Target, the bacterial tRNA threonylcarbamoyladenosine biosynthesis protein TsaE: MGERLKVKGKKKSEIRNPKSETFHTSSPEETLELGRKIGEGLKVGDVVALTGELGTGKTLFTQGLVQGLGVKGYVKSPSFTIVNKYEGSLPVYHLDLYRLGDVNEIYELGIEEYLYGDGVCIIEWAEKAYSFLPHGYLLIKFFYTGERTRKIEITQR

Starting design, a 78-residue minibinder: MEKKKYAFIIDLEKGDGSEYRAFIYIKEIEYGGKIKYLLKIMIAPLNSRPRKKMTLEKIIDEDEILKIINETIKKALQ

The two are predicted to dock like this:
Amino acid sequence: MGERLKVKGKKKSEIRNPKSETFHTSSPEETLELGRKIGEGLKVGDVVALTGELGTGKTLFTQGLVQGLGVKGYVKSPSFTIVNKYEGSLPVYHLDLYRLGDVNEIYELGIEEYLYGDGVCIIEWAEKAYSFLPHGYLLIKFFYTGERTRKIEITQR
Amino acid sequence: MEKKKYAFIIDLEKGDGSEYRAFIYIKEIEYGGKIKYLLKIMIAPLNSRPRKKMTLEKIIDEDEILKIINETIKKALQ
Repeated sequence: MGERLKVKGKKKSEIRNPKSETFHTSSPEETLELGRKIGEGLKVGDVVALTGELGTGKTLFTQGLVQGLGVKGYVKSPSFTIVNKYEGSLPVYHLDLYRLGDVNEIYELGIEEYLYGDGVCIIEWAEKAYSFLPHGYLLIKFFYTGERTRKIEITQR
Repeated sequence: MEKKKYAFIIDLEKGDGSEYRAFIYIKEIEYGGKIKYLLKIMIAPLNSRPRKKMTLEKIIDEDEILKIINETIKKALQ
């Protein structure tokens, strides 16, 4: 109990107080539905940063996110194209940084155009570009907990 | 031939406390038979939405780099 004590009343002008929630999903269908619900709440300027090991459900969750934004059709990872663009209730930019190895490659791509752009930006493998992300982004971490089960942590940064 | 590249992310604050981020990219290039530099700058607010941003892309001489960066930052924070 004492380990959960938060410091209250301190000046927080320099440090944001993170808002964090943890979800456990029992199937791919539950992971997709969680993505859909989160996607319904996204607004222009929102950035969703996805991290986690390969195959933990980031792209499936992204499919949910874009469905929640009103995008129809299938979503696939833009690993080779770097960026896919969708039109839902607002523009959606889907980035996948998996294949980028060099920080200079990231700077040259100009991904800040999408991160600071006129829609919602969803980034897989976002740990490669944490320094690019604006304030107030959602950080979503994916963890295996079993064959079809996942732990999904959502933190507003 | 080594081509020089520089990339900077700089956080900025106006007098009213509003925060901005500048993305600055500089690449050595050959232009018109001379060594020049491609300068790319984007400056955007960190907290406000939608994020009205300022961008600049120019091919310049080495001794102009700091001057133009400073001018662009000053204009963006105006």

The binder lays its strands across target helices bearing aromatic Tyr107, Tyr116 and Phe132 and acidic Glu108, Glu112 and Glu113. A binder loop reaches target Asp46 and His135. Residues numbered above 100 are the target's; lower numbers are the binder's unless labelled otherwise.

All structures and binding effects here are computed, not measured. Each mutant is made from, and compared with, the best design so far, called the incumbent.

## Mutant 1

The substitutions are p.Glu2Lys, p.Ile9Gln, p.Pro45Lys and p.Lys58Ala. Ile9 rests against Tyr107 and Phe132, Pro45 grazes Tyr116, and the others lack steady contacts. The predicted annotation is affinity-reducing. No reliable pose emerges, leaving the cause unresolved.

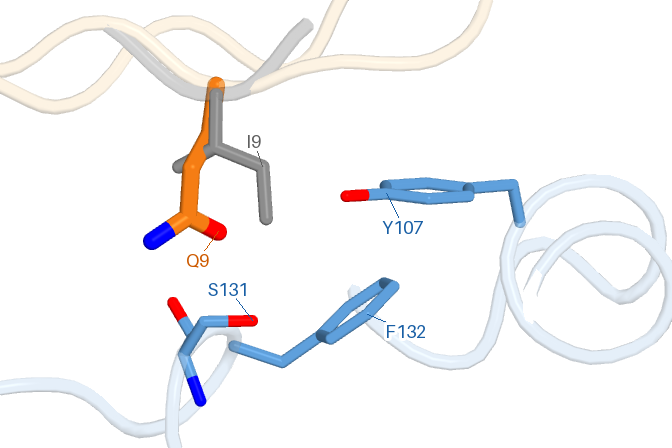
p.Ile9Gln overlaid on the incumbent's pose near Tyr107 and Phe132, with the old side chain gray, the new orange and target residues blue. Throughout, dashed lines are the polar contacts of just the one model drawn; some don't hold up in repeat predictions, and the text doesn't count them.

## Mutant 2

This mutant combines p.Ala7Pro, p.Glu19Leu, p.Met42Phe and p.Leu46Glu. Ala7 touches Tyr107, Glu19 hydrogen-bonds to His135, Met42 meets Glu112 and Tyr116, and Leu46 meets Tyr116 and His135. In comparison to the incumbent, the mutant shows a predicted loss of affinity. The pose shifts, Leu19 loses His135, and Lys5 loses its Glu108 salt bridge, although Glu46 hydrogen-bonds to Tyr116. Proline may also disturb the first strand.

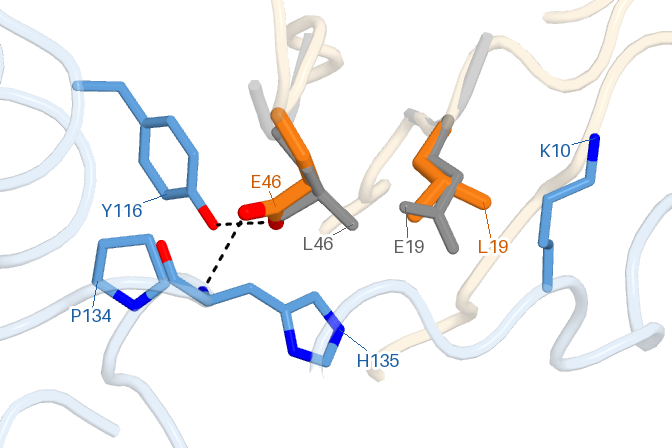
p.Leu46Glu and p.Glu19Leu near Tyr116 and His135, with the incumbent overlaid on the new pose.

## Mutant 3

Next come p.Ala7Met, p.Met42Lys, p.Ala44Asp and p.Lys53Arg. Ala7 contacts Tyr107, and the other three contact Tyr116. Within the binder, these changes greatly decrease predicted affinity. The complex cannot be modelled confidently; charges at 42 and 44 may suit the aromatic surface poorly.

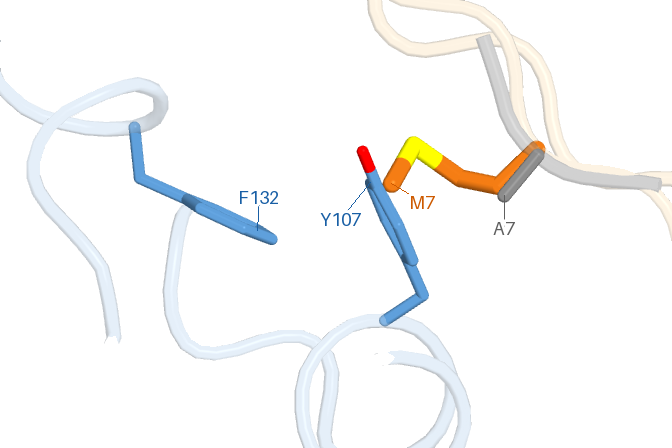
p.Ala7Met overlaid on the incumbent's pose near Tyr107 and Phe132.

## Mutant 4

Here p.Ile9Tyr enlarges a side chain facing Tyr107 and Phe132, while p.Arg21Gln replaces one hydrogen-bonded to the backbone of Ser131 and Leu133. Relative to the incumbent, the pair makes the predicted interaction much weaker. No dependable pose results. Crowding and lost hydrogen bonds are both plausible causes.

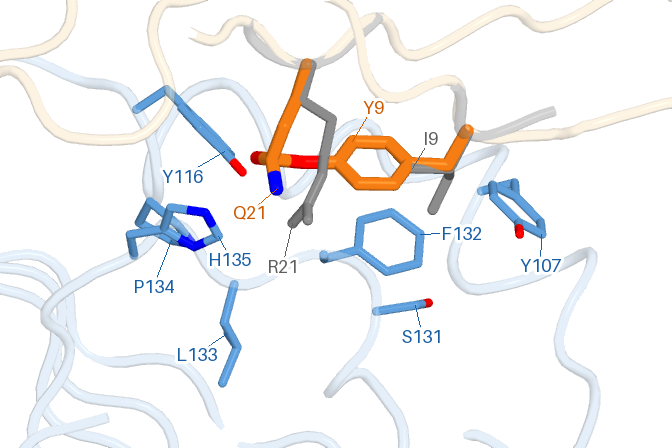
p.Ile9Tyr and p.Arg21Gln overlaid on the incumbent's pose near Tyr107, Ser131 and Leu133.

## Mutant 5

The substitutions are p.Ile9Asn, p.Met42Phe, p.Arg49Lys and p.Lys53Arg. Ile9 and Met42 lie against the target's aromatics, Arg49 pairs with target Asp46, and Lys53 bonds to the backbone of Glu113 and Tyr116. If these go ahead, the incumbent is expected to be outperformed, so all four are carried forward.

In a shifted pose, Asn9 hydrogen-bonds to Tyr107 and the Ser131 backbone, and Phe42 extends its packing to Glu113. Lys49 keeps the salt bridge, while Arg53 makes only glancing contacts. The new bonds and broader packing may explain the gain, but no substitution is isolated.

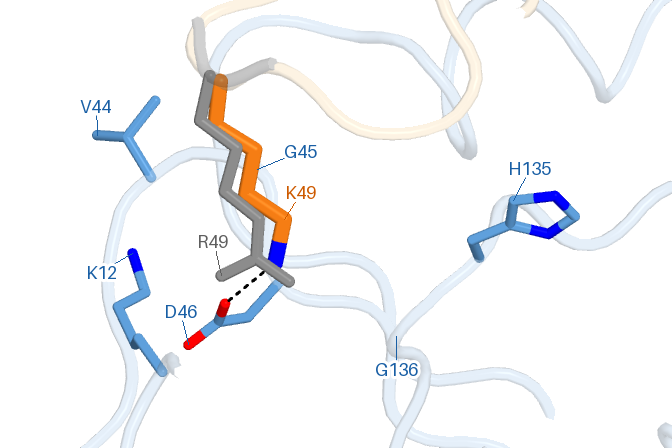
p.Arg49Lys beside target Gly45, Asp46 and Gly136.

## Mutant 6

This mutant carries p.Phe8Trp, p.Arg21Trp and p.Pro45Asp. Phe8 brushes Tyr107 and Pro45 brushes Tyr116, whereas Arg21 now bonds to Tyr116 as well as the target backbone. Predicted affinity afterwards stands far below the incumbent's. The binder's placement is uncertain, but tryptophan probably cannot reproduce arginine's hydrogen bonds.

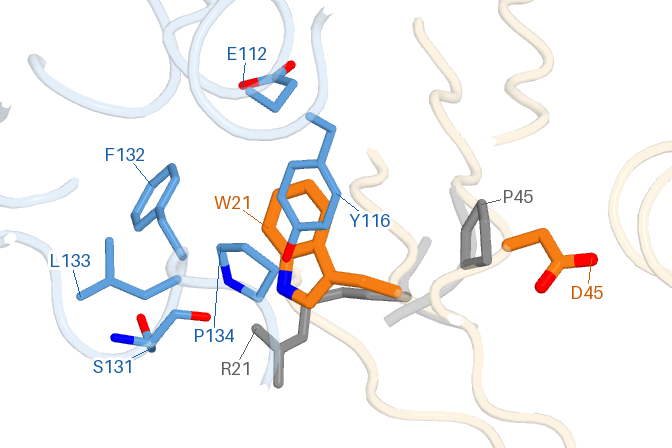
p.Arg21Trp and p.Pro45Asp overlaid on the incumbent's pose near Tyr116, Ser131 and Leu133.

## Mutant 7

The changes are p.Pro45Gln, p.Asn47Ser and p.Ser48Asn. Pro45 skims Tyr116, Asn47 leans on His135, and Ser48 has no steady partner. The predicted annotation is affinity-enhancing, and this mutant becomes the incumbent. Gln45 and Ser47 touch the target only lightly and Asn48 remains free, so the contacts do not explain the gain.

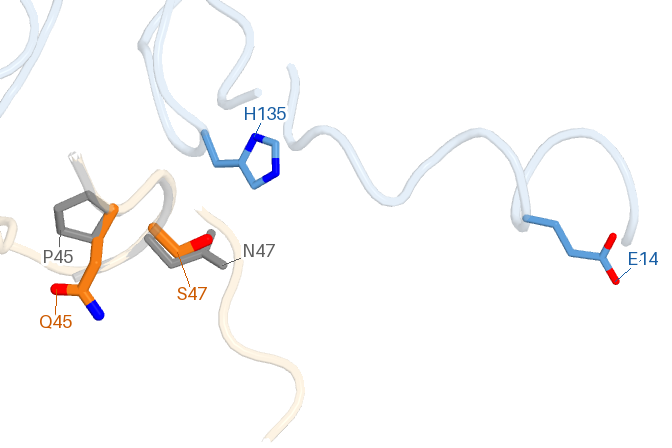
p.Asn47Ser and p.Pro45Gln with target Glu14 and His135.

## Mutant 8

Here p.Lys5Arg, p.Glu19Gln, p.Arg21Ser and p.Phe42Leu come together. Lys5 pairs with Glu108, Glu19 bonds to His135, and Arg21 and Phe42 both engage Tyr116. In comparison to the incumbent, this binder shows a large computed loss of affinity. No convincing pose is found; serine is probably too short to replace Arg21.

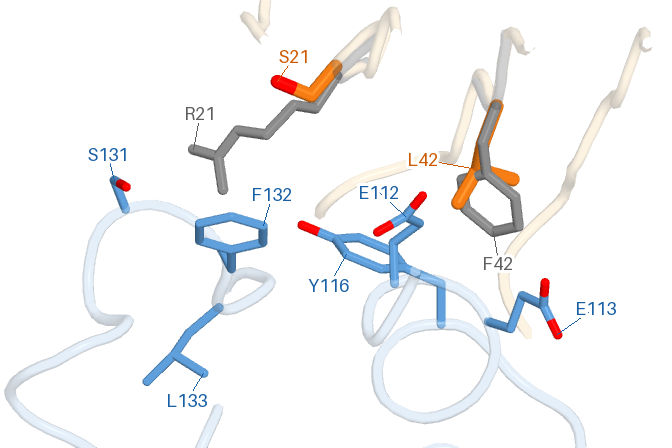
p.Arg21Ser and p.Phe42Leu overlaid on the incumbent's pose near Glu112, Tyr116 and Ser131.

## Mutant 9

With p.Arg21Lys, the residue bonding to Tyr116, Ser131 and Leu133 stays positive, while p.Ser47Asn alters a light His135 contact. Within the binder, the pair sharply decreases predicted affinity. Lys21 merely grazes Tyr116 and Ser131, Asn47 has no steady contact, and Leu46 loses its backbone bond to His135. Charge alone seems insufficient at 21, perhaps because lysine lacks arginine's broad array of hydrogen-bond donors.

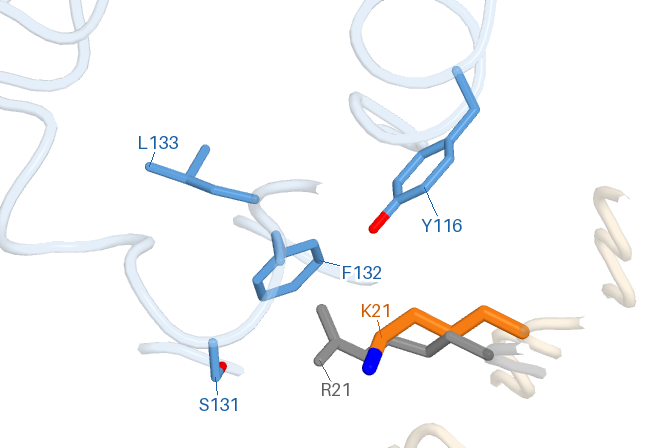
p.Arg21Lys beside Tyr116, Ser131 and Leu133.

## Mutant 10

The set p.Asn9Pro, p.Phe42Leu, p.Ser47Asp and p.Lys49Arg alters contacts with target Tyr107, Tyr116, His135 and Asp46, respectively. Relative to the incumbent, it makes the modelled interaction far weaker. Pro9 touches Tyr107 without hydrogen bonding, and Leu42 no longer reaches Tyr116. These losses apparently outweigh Asp47's packing against His135 and Arg49's added bond to the Gly136 backbone.

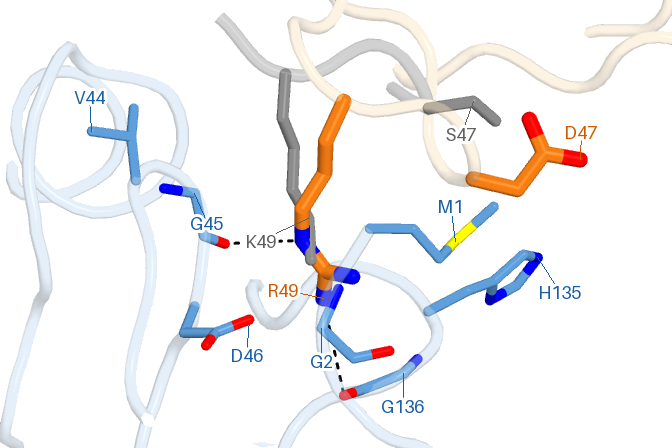
p.Lys49Arg and p.Ser47Asp near target Asp46, His135 and Gly136.

## Mutant 11

The substitutions p.Lys5Ser, p.Asn9Ser, p.Arg21Tyr and p.Leu46Phe replace partners of Glu108, Tyr107, Ser131 and His135, respectively. If they go ahead, the incumbent is expected to remain much the better binder. No trustworthy pose is available, though the result fits a dependence on Arg21.

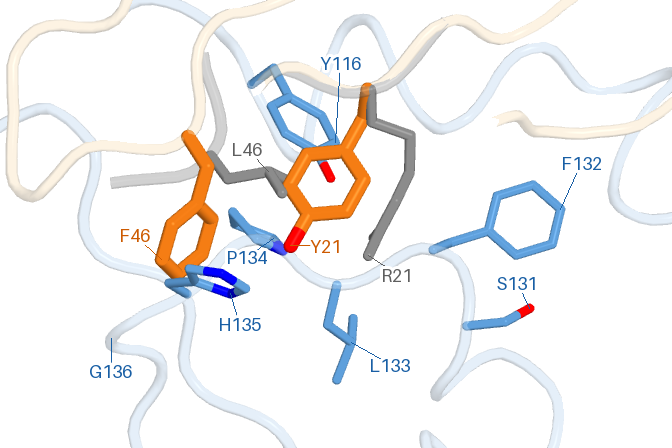
p.Arg21Tyr and p.Leu46Phe overlaid on the incumbent's pose near Tyr116, Ser131 and His135.

## Mutant 12

This mutant combines p.Ala7Val, p.Tyr25Ala, p.Leu46Ala and p.Arg51Val. Ala7 touches Tyr107, Tyr25 touches Glu108, and Leu46 and Arg51 both meet Tyr116 and His135. Computed affinity afterwards stands far below the incumbent's. The pose is unresolved, but shortening three large side chains plausibly removes useful packing.

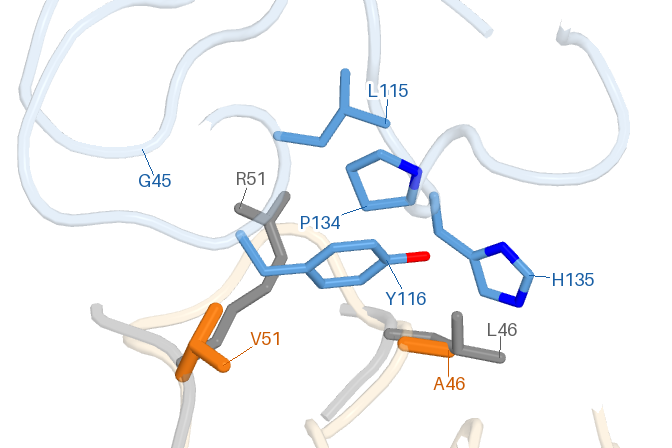
p.Arg51Val and p.Leu46Ala overlaid on the incumbent's pose near Tyr116, Pro134 and His135.

## Mutant 13

Here p.Lys5Val replaces the salt-bridge partner of Glu108, and p.Glu57Lys reverses a charge with no steady target contact. The predicted annotation is affinity-enhancing, and both are carried forward. Val5 rests against Asn104, Lys27 takes over the Glu108 salt bridge, and Lys40 bonds to that glutamate's backbone. Lys57 stays unengaged. The rearranged contacts may account for the gain, though either substitution could contribute.

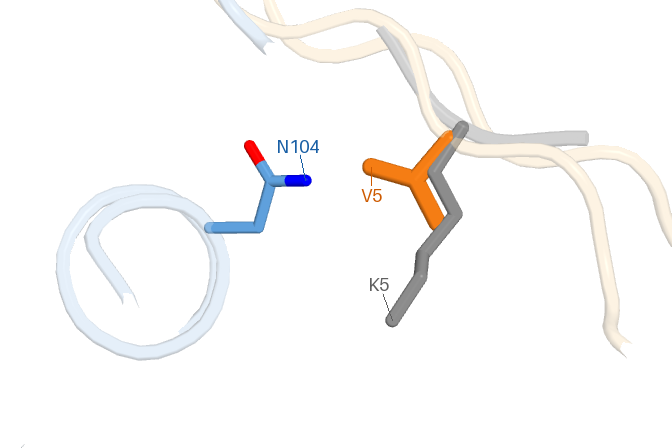
p.Lys5Val beside Asn104, with the previous incumbent overlaid on the new pose.

## Mutant 14

The changes are p.Asn9Ile, p.Arg53Lys and p.Asp63Glu. Asn9 bonds to Tyr107 and Ser131, Arg53 now bonds to the Tyr116 backbone and touches Gly117, and Asp63 has no steady contact. In comparison to the incumbent, the mutant shows a predicted loss of affinity. Ile9 offers only packing, and Lys53 switches to a salt bridge with Asp118. The lost hydrogen bonds may be worth more than their replacements.

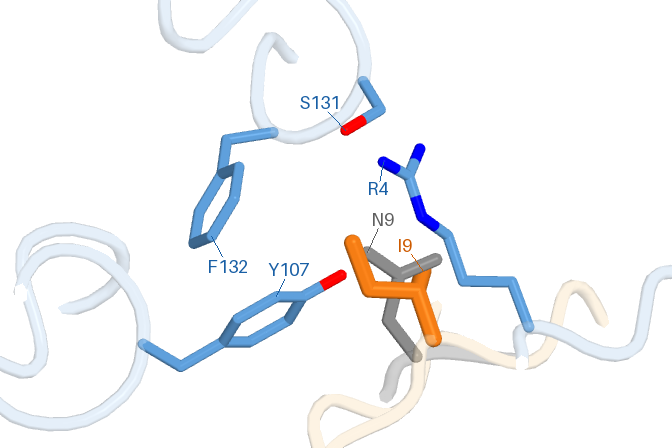
p.Asn9Ile beside Tyr107, Ser131 and Phe132.

## Mutant 15

Next, p.Val5Lys, p.Asn9Gln and p.Arg53Lys alter contacts with Asn104, Tyr107 and Tyr116, respectively. Within the binder, they decrease predicted affinity. Gln9 still bonds to Tyr107 and Ser131, but its backbone bond to Tyr107 disappears. Lys5 pairs with Glu108 and Lys53 with Asp118, suggesting that these salt bridges do not repay the contacts given up.

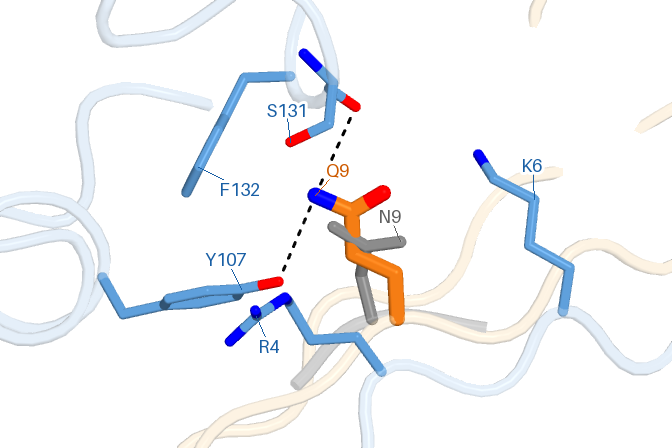
p.Asn9Gln beside Tyr107, Ser131 and Phe132.

## Mutant 16

Here p.Phe23Tyr adds a hydroxyl to a ring lying against Glu112, Tyr116 and Phe132, while p.Arg53Asn shortens a partner of the Tyr116 backbone. Relative to the incumbent, the pair makes the predicted interaction much weaker. Tyr23 gains bonds to Tyr116 and the Phe132 backbone, but Asn53 only brushes Tyr116. Arg21 loses its bond to Tyr116, and Leu46 and Ser47 lose theirs to His135. The hydroxyl may disrupt this network, although losing Arg53 could also matter.

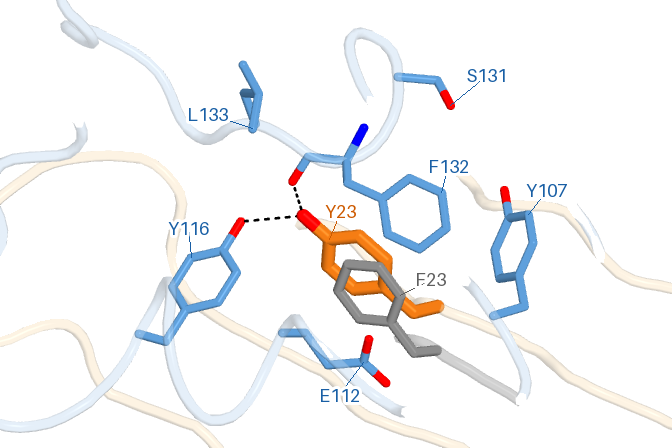
p.Phe23Tyr among Glu112, Tyr116 and Phe132.

## What the target wants

The best design is mutant 13, predicted to bind far better than the start: MEKKVYAFNIDLEKGDGSEYRAFIYIKEIEYGGKIKYLLKIFIAQLSNKPRKRMTLKKIIDEDEILKIINETIKKALQ

It carries p.Lys5Val, p.Ile9Asn, p.Met42Phe, p.Pro45Gln, p.Asn47Ser, p.Ser48Asn, p.Arg49Lys, p.Lys53Arg and p.Glu57Lys, and its interface is modelled with confidence.

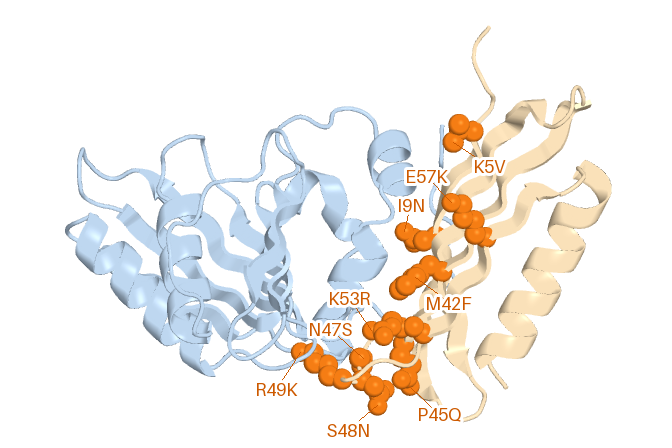
The final complex, with the target pale blue, the binder pale orange and side chains differing from the start as orange spheres.

The predictions favor a nonpolar center around target Tyr116: phenylalanines at binder positions 23 and 42, a small alanine at 44 and leucine at 46. Ala7 and Tyr25 cover Tyr107, and Val5 meets Asn104.

Around this center they favor well-placed hydrogen bonds, from Arg21 to Tyr116 and the Ser131 and Leu133 backbone, from Asn9 to Tyr107 and Ser131, and from Arg53 to the Tyr116 backbone. The binder loop holds His135 through Ser47 and the Leu46 backbone, with Arg51 against Tyr116 and Pro134. Positive side chains at 27 and 49 complement target Glu108 and Asp46.

The predictions disfavor replacing Arg21, even with lysine, since every mutant that does so fares far worse. More tentatively, they discourage proline at 7 or 9, charges at 42, 44 or 46, leucine at 42 and tyrosine at 23. Because every mutant combines substitutions, each of these preferences remains an inference.